Interviewer: The target is the large ribosomal subunit protein bL17m from Geodia barretti.
Its sequence is: MRHGWKFRRLGRDTVHRRALLKNLATALIKHERIVTTLAKAKELRRVGDKMITLGKRNTPGSRAEAECWMREHSLVPKLFGELSLRYEGRAGGYTRLLHIPNRVGDNAKMAVVELVDNS
The starting binder is: MSEEQKAFLKKVQKVFEEYKEKIKEYKDPKYEKKVKLYIEELKDVRDVFKKRVRNGKLKTEKQLKKAMKKVRRNFKQALSNFKAEVRKLDQ

Folding the sequences together gives this model.
Amino acid sequence: MRHGWKFRRLGRDTVHRRALLKNLATALIKHERIVTTLAKAKELRRVGDKMITLGKRNTPGSRAEAECWMREHSLVPKLFGELSLRYEGRAGGYTRLLHIPNRVGDNAKMAVVELVDNS
Amino acid sequence: MSEEQKAFLKKVQKVFEEYKEKIKEYKDPKYEKKVKLYIEELKDVRDVFKKRVRNGKLKTEKQLKKAMKKVRRNFKQALSNFKAEVRKLDQ
């Protein structure tokens, strides 16, 4: 009986982690710069690069896949319009991760994830 | 702003309105969300090229002609994707 309660909590933690990553990906597309823990930043970087790739591909299938990462579908025009055009000449590496000092209080390792400036 | 740049921006707006009207022909309420999203995408593409003119990235006649080809390609792709999604809604 008590072991069932533990396993149910593990499933909830996975759901919370994925929900957080979806929120971070939405915020990355919206604000183009996000501060988070180092572990989450590494995951976010992969998702961010994938989303830009999907925007450049610009097919109905790539739109459906990118929308799975978005909380705000009002950002779809930005991904497939502005961001797709911004990175049209770049073959990859649309995001970067910058290490910053550990967070005060819990000493968590922190990072910035941002969209690369392609001026 | 040069006369060539002003003419380019007028033409971009004219082509934008043409594609916007094609999307707005889909009046059934089931399309409303997609109609709004794709019109916003056309606006976003238009605004990218407006910004490129303002920032001096598009000055010469050759640059402006090449940019117009990209504008038309992006609008055409958006309309094609919109029509594909409409067909799915009709299934």

Designer: The structures here are computed, and so is every verdict on binding: each rests on predicted interface scores, not measured affinities.

Interviewer: Take E3P, in the binder's first helix. Does this variant retain less affinity for the target than the parent, which for now is the starting design?

Designer: No, it is predicted to hold about the same. E3 has no steady contact with the target, and neither does P3. The replacement swaps a charged side chain for a rigid, uncharged one, but away from the interface that probably matters little. The parent stays as it was.

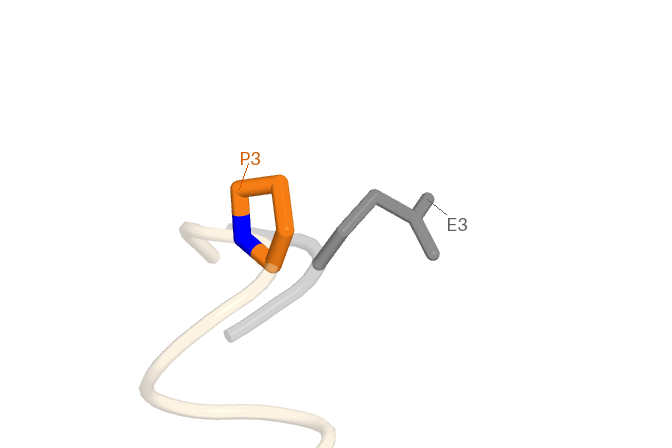
Close-up of E3P, with the old side chain gray and the new one orange; target residues would be blue, but none is close enough to be drawn. Throughout, dashed lines are the polar contacts of just the one model drawn; only those that persist from model to model count as bonds in the text.

Interviewer: Next is S80E, in the binder's third helix, beside N81. Does it sacrifice binding strength?

Designer: Yes, some predicted strength is sacrificed, so the parent is kept. Neither S80 nor E80 steadily touches the target. The visible change is next door: the binder's N81 loses its H-bond to the backbone of the target's N58 and its contact with T59. The added negative charge may disturb that neighbor, though the contacts don't show how.

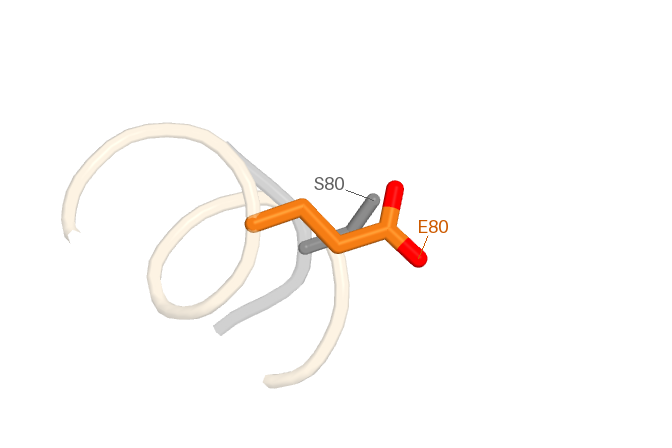
Close-up of S80E, with no target residue close enough to be drawn.

Interviewer: Now three replacements together: L37S and R52Y in helix 2, and E85W in helix 3. Quick sanity check: gain, loss, or wash?

Designer: A large predicted loss, and the parent stands. In the parent, L37 rests against the target's P77, while R52 forms a salt bridge with E88 and an H-bond to the backbone of L85. E85 only grazes R63. In the variant, S37 and W85 have no steady contact, and Y52 lies against I100 and P101 because the binder sits in a different pose. Losing a greasy contact and a charge pair together plausibly weakens the original site, but the trio can't say which replacement matters most.

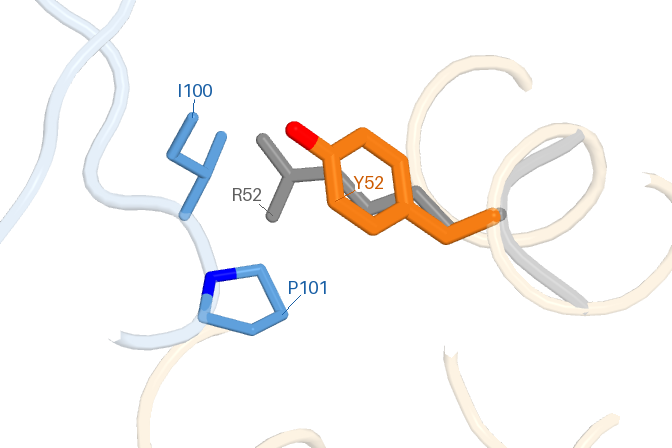
Close-up of R52Y, with the old binder laid onto the new pose and target residues I100 and P101 drawn.

Interviewer: Another set of three: E41V in helix 2, with N74W and N81Y in helix 3. Does the combination improve binding, or is it a liability?

Designer: It's a liability, and a large one by prediction; the parent is unchanged. E41 pairs its negative charge with the target's R63 and also touches P77 and F80. N81 H-bonds to N58, both side chain and backbone, and nestles against T59, P60 and R63. N74 makes only slight contact with L85. The model can't place the variant reliably, so its new contacts can't be read. V41 can't replace the charge pairing, which may contribute, but the three effects aren't separable.

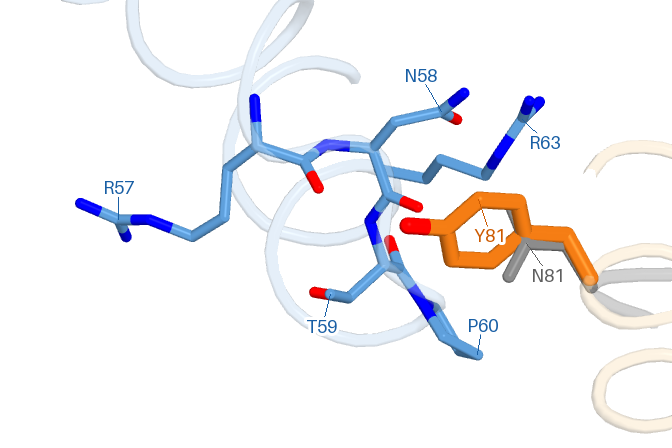
Close-up of N81Y, with the variant laid onto the earlier design's pose and target residues R57, N58, T59, P60 and R63 drawn.

Interviewer: Back to position 80 in helix 3, this time with S80K. What is the predicted consequence for target engagement?

Designer: Probably no real change in engagement, so the parent remains. K80, like S80, has no steady target contact. Elsewhere, the binder's D44 gains an H-bond to the backbone of the target's K78, with no clear benefit overall. Since lysine is tolerated here and glutamate is predicted to cost binding, charge may matter more than length at this position.

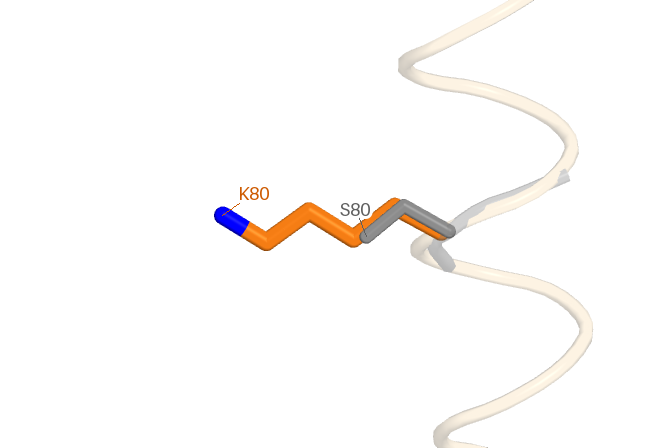
Close-up of S80K, with no target residue close enough to be drawn.

Interviewer: Consider E41Q and D47E in helix 2, combined with Q77K in helix 3. What is the predicted outcome for complex formation with the target?

Designer: Complex formation is predicted to be favored, and this variant becomes the new parent. Q41 gives up the salt bridge to R63 but keeps an H-bond to it, along with the contacts to P77 and F80. Position 47 has no steady contact before or after, and K77 still touches N58 as Q77 did. Around them, the binder's E85 now forms a salt bridge with R63, and V45 reaches G81. There are costs too: Y38 loses its H-bond to R63, N81 no longer touches R63, and K34 comes near that like-charged residue. The new E85 pairing may help, but the gain belongs to the set, not to any one replacement.

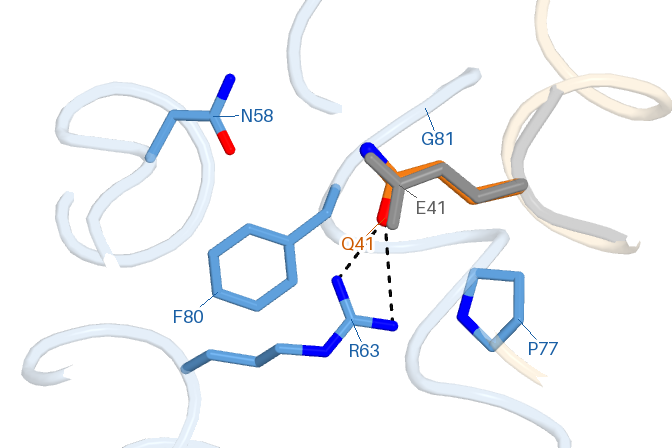
Close-up of E41Q, with target residues N58, R63, P77, F80 and G81 drawn.

Interviewer: From that new parent, try V45Y in helix 2, K57D in the loop after it, and K70L in helix 3. Does this variant retain less affinity than the parent?

Designer: Yes, it is predicted to retain far less, and the parent is kept. V45 sits against the target's G81 and L85, K57 H-bonds to the backbone of S119, and K70 forms a salt bridge with E88. The variant has no pose firm enough to interpret. K70L removes a positive charge facing a negative one, and V45Y puts a much larger side chain where a small one fits; either could hurt, but they were changed together.

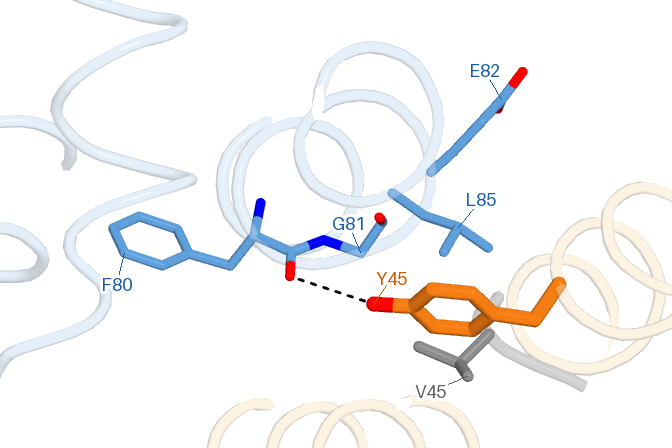
Close-up of V45Y, with target residues F80, G81, E82 and L85 drawn.

Interviewer: A single replacement now: Y38L in helix 2. Does it sacrifice binding strength?

Designer: Yes, a great deal of predicted strength is sacrificed, so the parent stays. Y38 lies against the target's R63. L38 makes no steady contact, and the whole binder settles into a different pose. Leucine has neither tyrosine's aromatic ring nor its polar hydroxyl, so it is probably a poorer partner for an arginine.

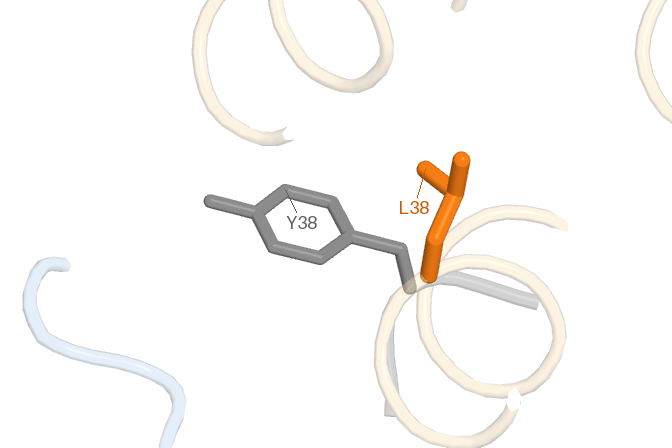
Close-up of Y38L, with the old binder laid onto the new pose and no target residue close enough to be drawn.

Interviewer: Position 41 in helix 2 is now glutamine. Quick sanity check on Q41F: gain, loss, or wash?

Designer: Loss, and a large one by prediction; Q41 remains in the parent. Glutamine H-bonds to the target's R63 while touching P77 and F80. Phenylalanine might seem suited to those last two, but its side chain can't H-bond to R63, which is a likely reason for the drop. The model finds no dependable pose for the variant.

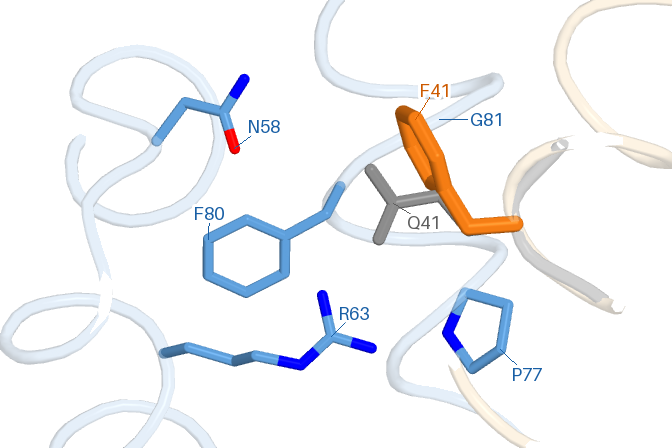
Close-up of Q41F, with the variant laid onto the earlier design's pose and target residues N58, R63, P77, F80 and G81 drawn.

Interviewer: Methionine is slimmer and more flexible than phenylalanine. Does Q41M improve binding, or is it a liability?

Designer: It's a liability, again predicted to be large, and the parent is unchanged. M41 is closer to glutamine in size, yet the complex still can't be placed with confidence. That makes bulk alone an unlikely explanation; the missing polar group opposite R63 fits both variants.

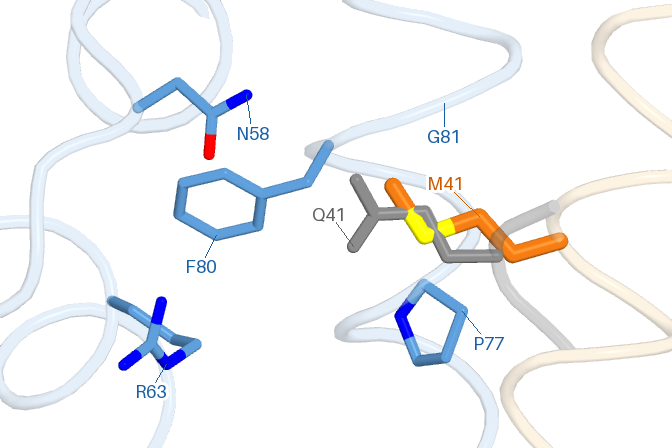
Close-up of Q41M, with target residues N58, R63, P77, F80 and G81 drawn.

Interviewer: Three residues further along helix 2 is D44. What is the predicted consequence of D44L for target engagement?

Designer: Probably stronger engagement, and D44L is carried into the new parent. D44 H-bonds to the backbone of the target's E82, but its negative charge also sits close to that residue's own. L44 gives up the H-bond and instead rests against P77 and K78. Relieving the charge clash while adding a greasy contact is a plausible reason for the gain, even though F49 loses its firm contact with L85. As the only replacement, D44L earns the credit for this step.

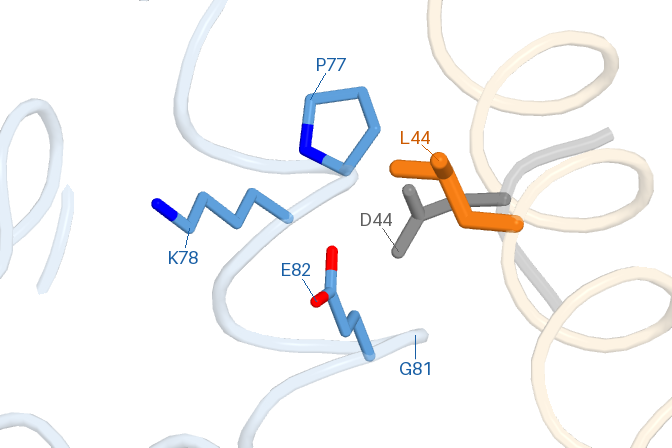
Close-up of D44L, with target residues P77, K78, G81 and E82 drawn.

Interviewer: F49 is also in helix 2. What is the predicted outcome of F49Y on complex formation?

Designer: It is predicted to leave complex formation about unaffected, so F49 stays. Both side chains only brush the target's L85. The added hydroxyl finds no steady partner, and the ring is preserved, so little changes at this position. The binder's K33 does lose an H-bond to H73, apparently without much penalty.

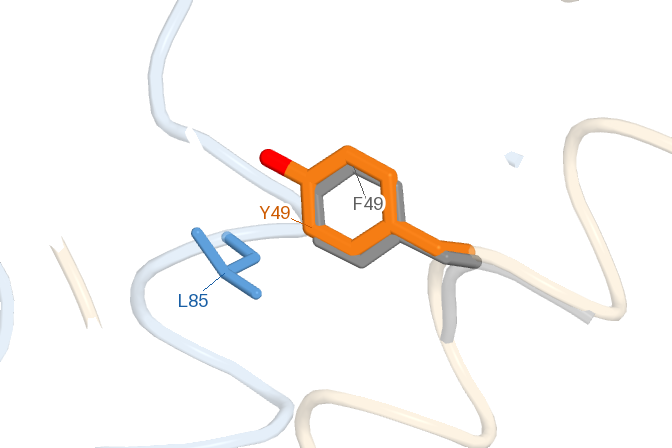
Close-up of F49Y, with target residue L85 drawn.

Interviewer: Next come V48N and R52Q in helix 2, with E85D in helix 3. Does this variant retain less affinity than the parent?

Designer: Yes, it is predicted to retain less, and the parent stands. V48 touches the target's E82 and L85; N48 keeps only L85. R52 has its salt bridge with E88 and its H-bond to the backbone of L85, while Q52 has no steady contact. E85 pairs with R63, but the shorter D85 instead sits near the like-charged E67. New contacts appear, including an H-bond from Y38 to R63, and K33 loses its H-bond to H73. The lost charge pairs probably outweigh the gains, though the three replacements can't be ranked.

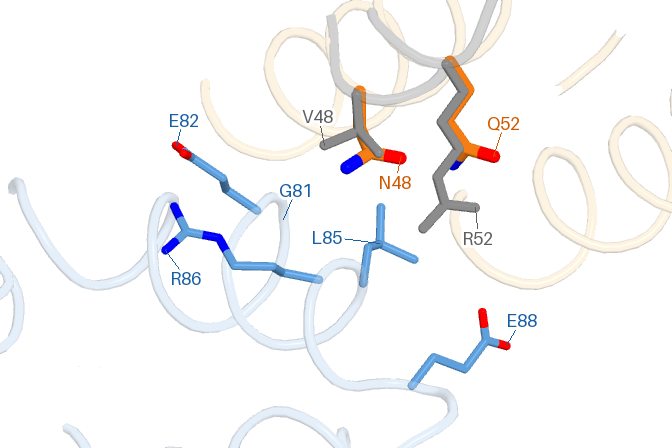
Close-up of V48N and R52Q, with target residues G81, E82, L85, R86 and E88 drawn.

Interviewer: K77, in helix 3, arrived with an earlier set of replacements. Does K77T sacrifice binding strength?

Designer: No, predicted strength is essentially preserved, and K77 is kept. Lysine lies against the target's N58, whereas the shorter threonine only skims it. That contact seems to contribute little by itself, and lysine's charge has no recorded partner here.

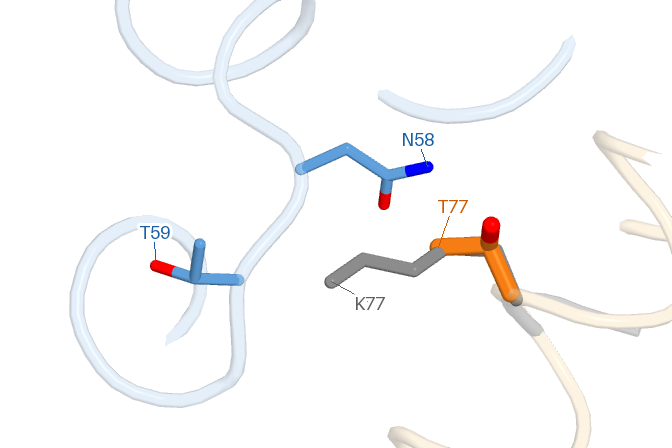
Close-up of K77T, with target residues N58 and T59 drawn.

Interviewer: Now combine Y38F and E40Y in helix 2 with K77S in helix 3. Gain, loss, or wash?

Designer: A large predicted loss; the parent remains. F38 loses the contact with the target's R63 even though it keeps an aromatic ring. Y40 still touches P77, as E40 did, and S77 only lightly meets N58. Beyond these positions, K34 loses its salt bridge with E67, K33 its H-bond to H73, and N81 its H-bond to the backbone of N58. L37, F49 and N81 each gain a contact, without rescuing the prediction. Losing tyrosine's hydroxyl may matter at 38, but this set doesn't isolate it.

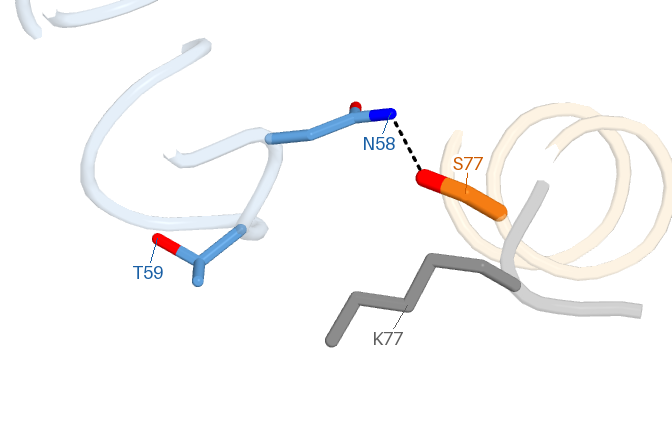
Close-up of K77S, with target residues N58 and T59 drawn.

Interviewer: L37I in helix 2 keeps the side chain greasy and the same size. Does it improve binding, or is it a liability?

Designer: It's a liability by prediction, though not among the severe ones, and L37 stays. Both residues rest against the target's P77, so that contact doesn't explain the drop. Nearby, K34 loses its salt bridge with E67 and K33 its H-bond to H73, while Y38 gains an H-bond to R63 and F49 firmer contact with L85. Isoleucine's different branching may shift the neighbors, but that is only an inference.

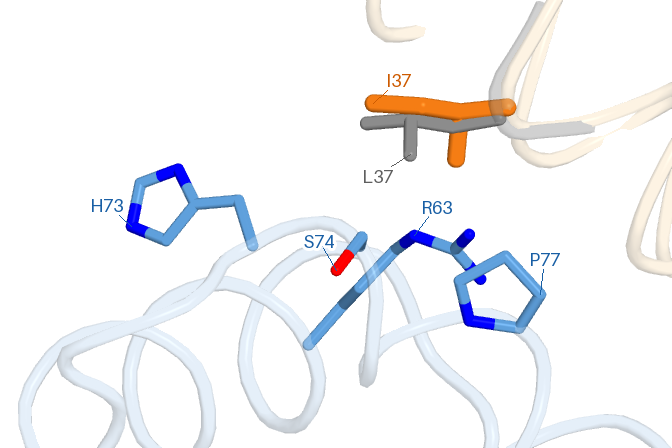
Close-up of L37I, with target residues R63, H73, S74 and P77 drawn.

Interviewer: One more question about position 41 in helix 2: what is the predicted consequence of Q41I for target engagement?

Designer: Probably much weaker engagement, so the parent keeps Q41. Isoleucine can't reproduce the H-bond to the target's R63, and the model again gives no trustworthy pose. A branched greasy side chain fares no better here than a flexible or aromatic one, which fits a need for polarity.

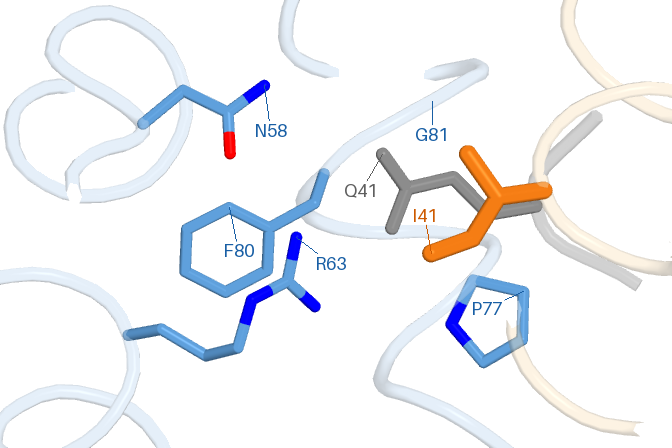
Close-up of Q41I, with target residues N58, R63, P77, F80 and G81 drawn.

Interviewer: Which design is the overall best, then?

Designer: The parent carrying E41Q, D44L, D47E and Q77K. It is predicted to bind far better than the starting design, with a confidently modelled interface.
Its sequence is: MSEEQKAFLKKVQKVFEEYKEKIKEYKDPKYEKKVKLYIEQLKLVREVFKKRVRNGKLKTEKQLKKAMKKVRRNFKKALSNFKAEVRKLDQ

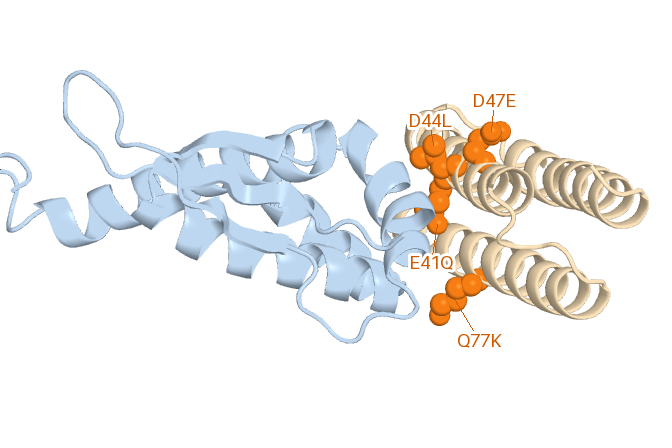
The whole final complex, with the target pale blue, the binder pale orange, and the side chains that differ from the start shown as orange spheres.

Interviewer: What does this target want from a binder?

Designer: The predictions favor a helix 2 that mixes greasy and polar side chains. At 44, leucine suits the surface formed by the target's P77 and K78, and avoids placing a negative charge beside E82. At 37, leucine is preferred to isoleucine against P77. V45 and V48 add small greasy contacts around G81, E82 and L85, though their replacements were only tried in groups.

The target's R63 needs polar company. Position 41 favors glutamine: phenylalanine, methionine and isoleucine each bring a large predicted loss on their own. Glutamate also made contact there, and its separate merit against glutamine is untested. Tyrosine is the safe choice at 38, since leucine is strongly disfavored and phenylalanine appeared only in a losing set. E85 offers R63 a negative partner.

Charge matching matters at the edges too. K34 faces E67, while R52 and K70 face E88, so positive side chains make sense there. In helix 3, N81 is worth keeping for its H-bonds to N58. Evidence for R52, K70, N81 and E85 comes from combined replacements, so their individual weights remain uncertain.

Other positions are more forgiving. E3P, F49Y and K77T are each predicted to be about neutral, and position 80 accepts lysine but not glutamate. The main things to avoid are purely greasy side chains at 41, loss of tyrosine at 38, and negative charge close to E82.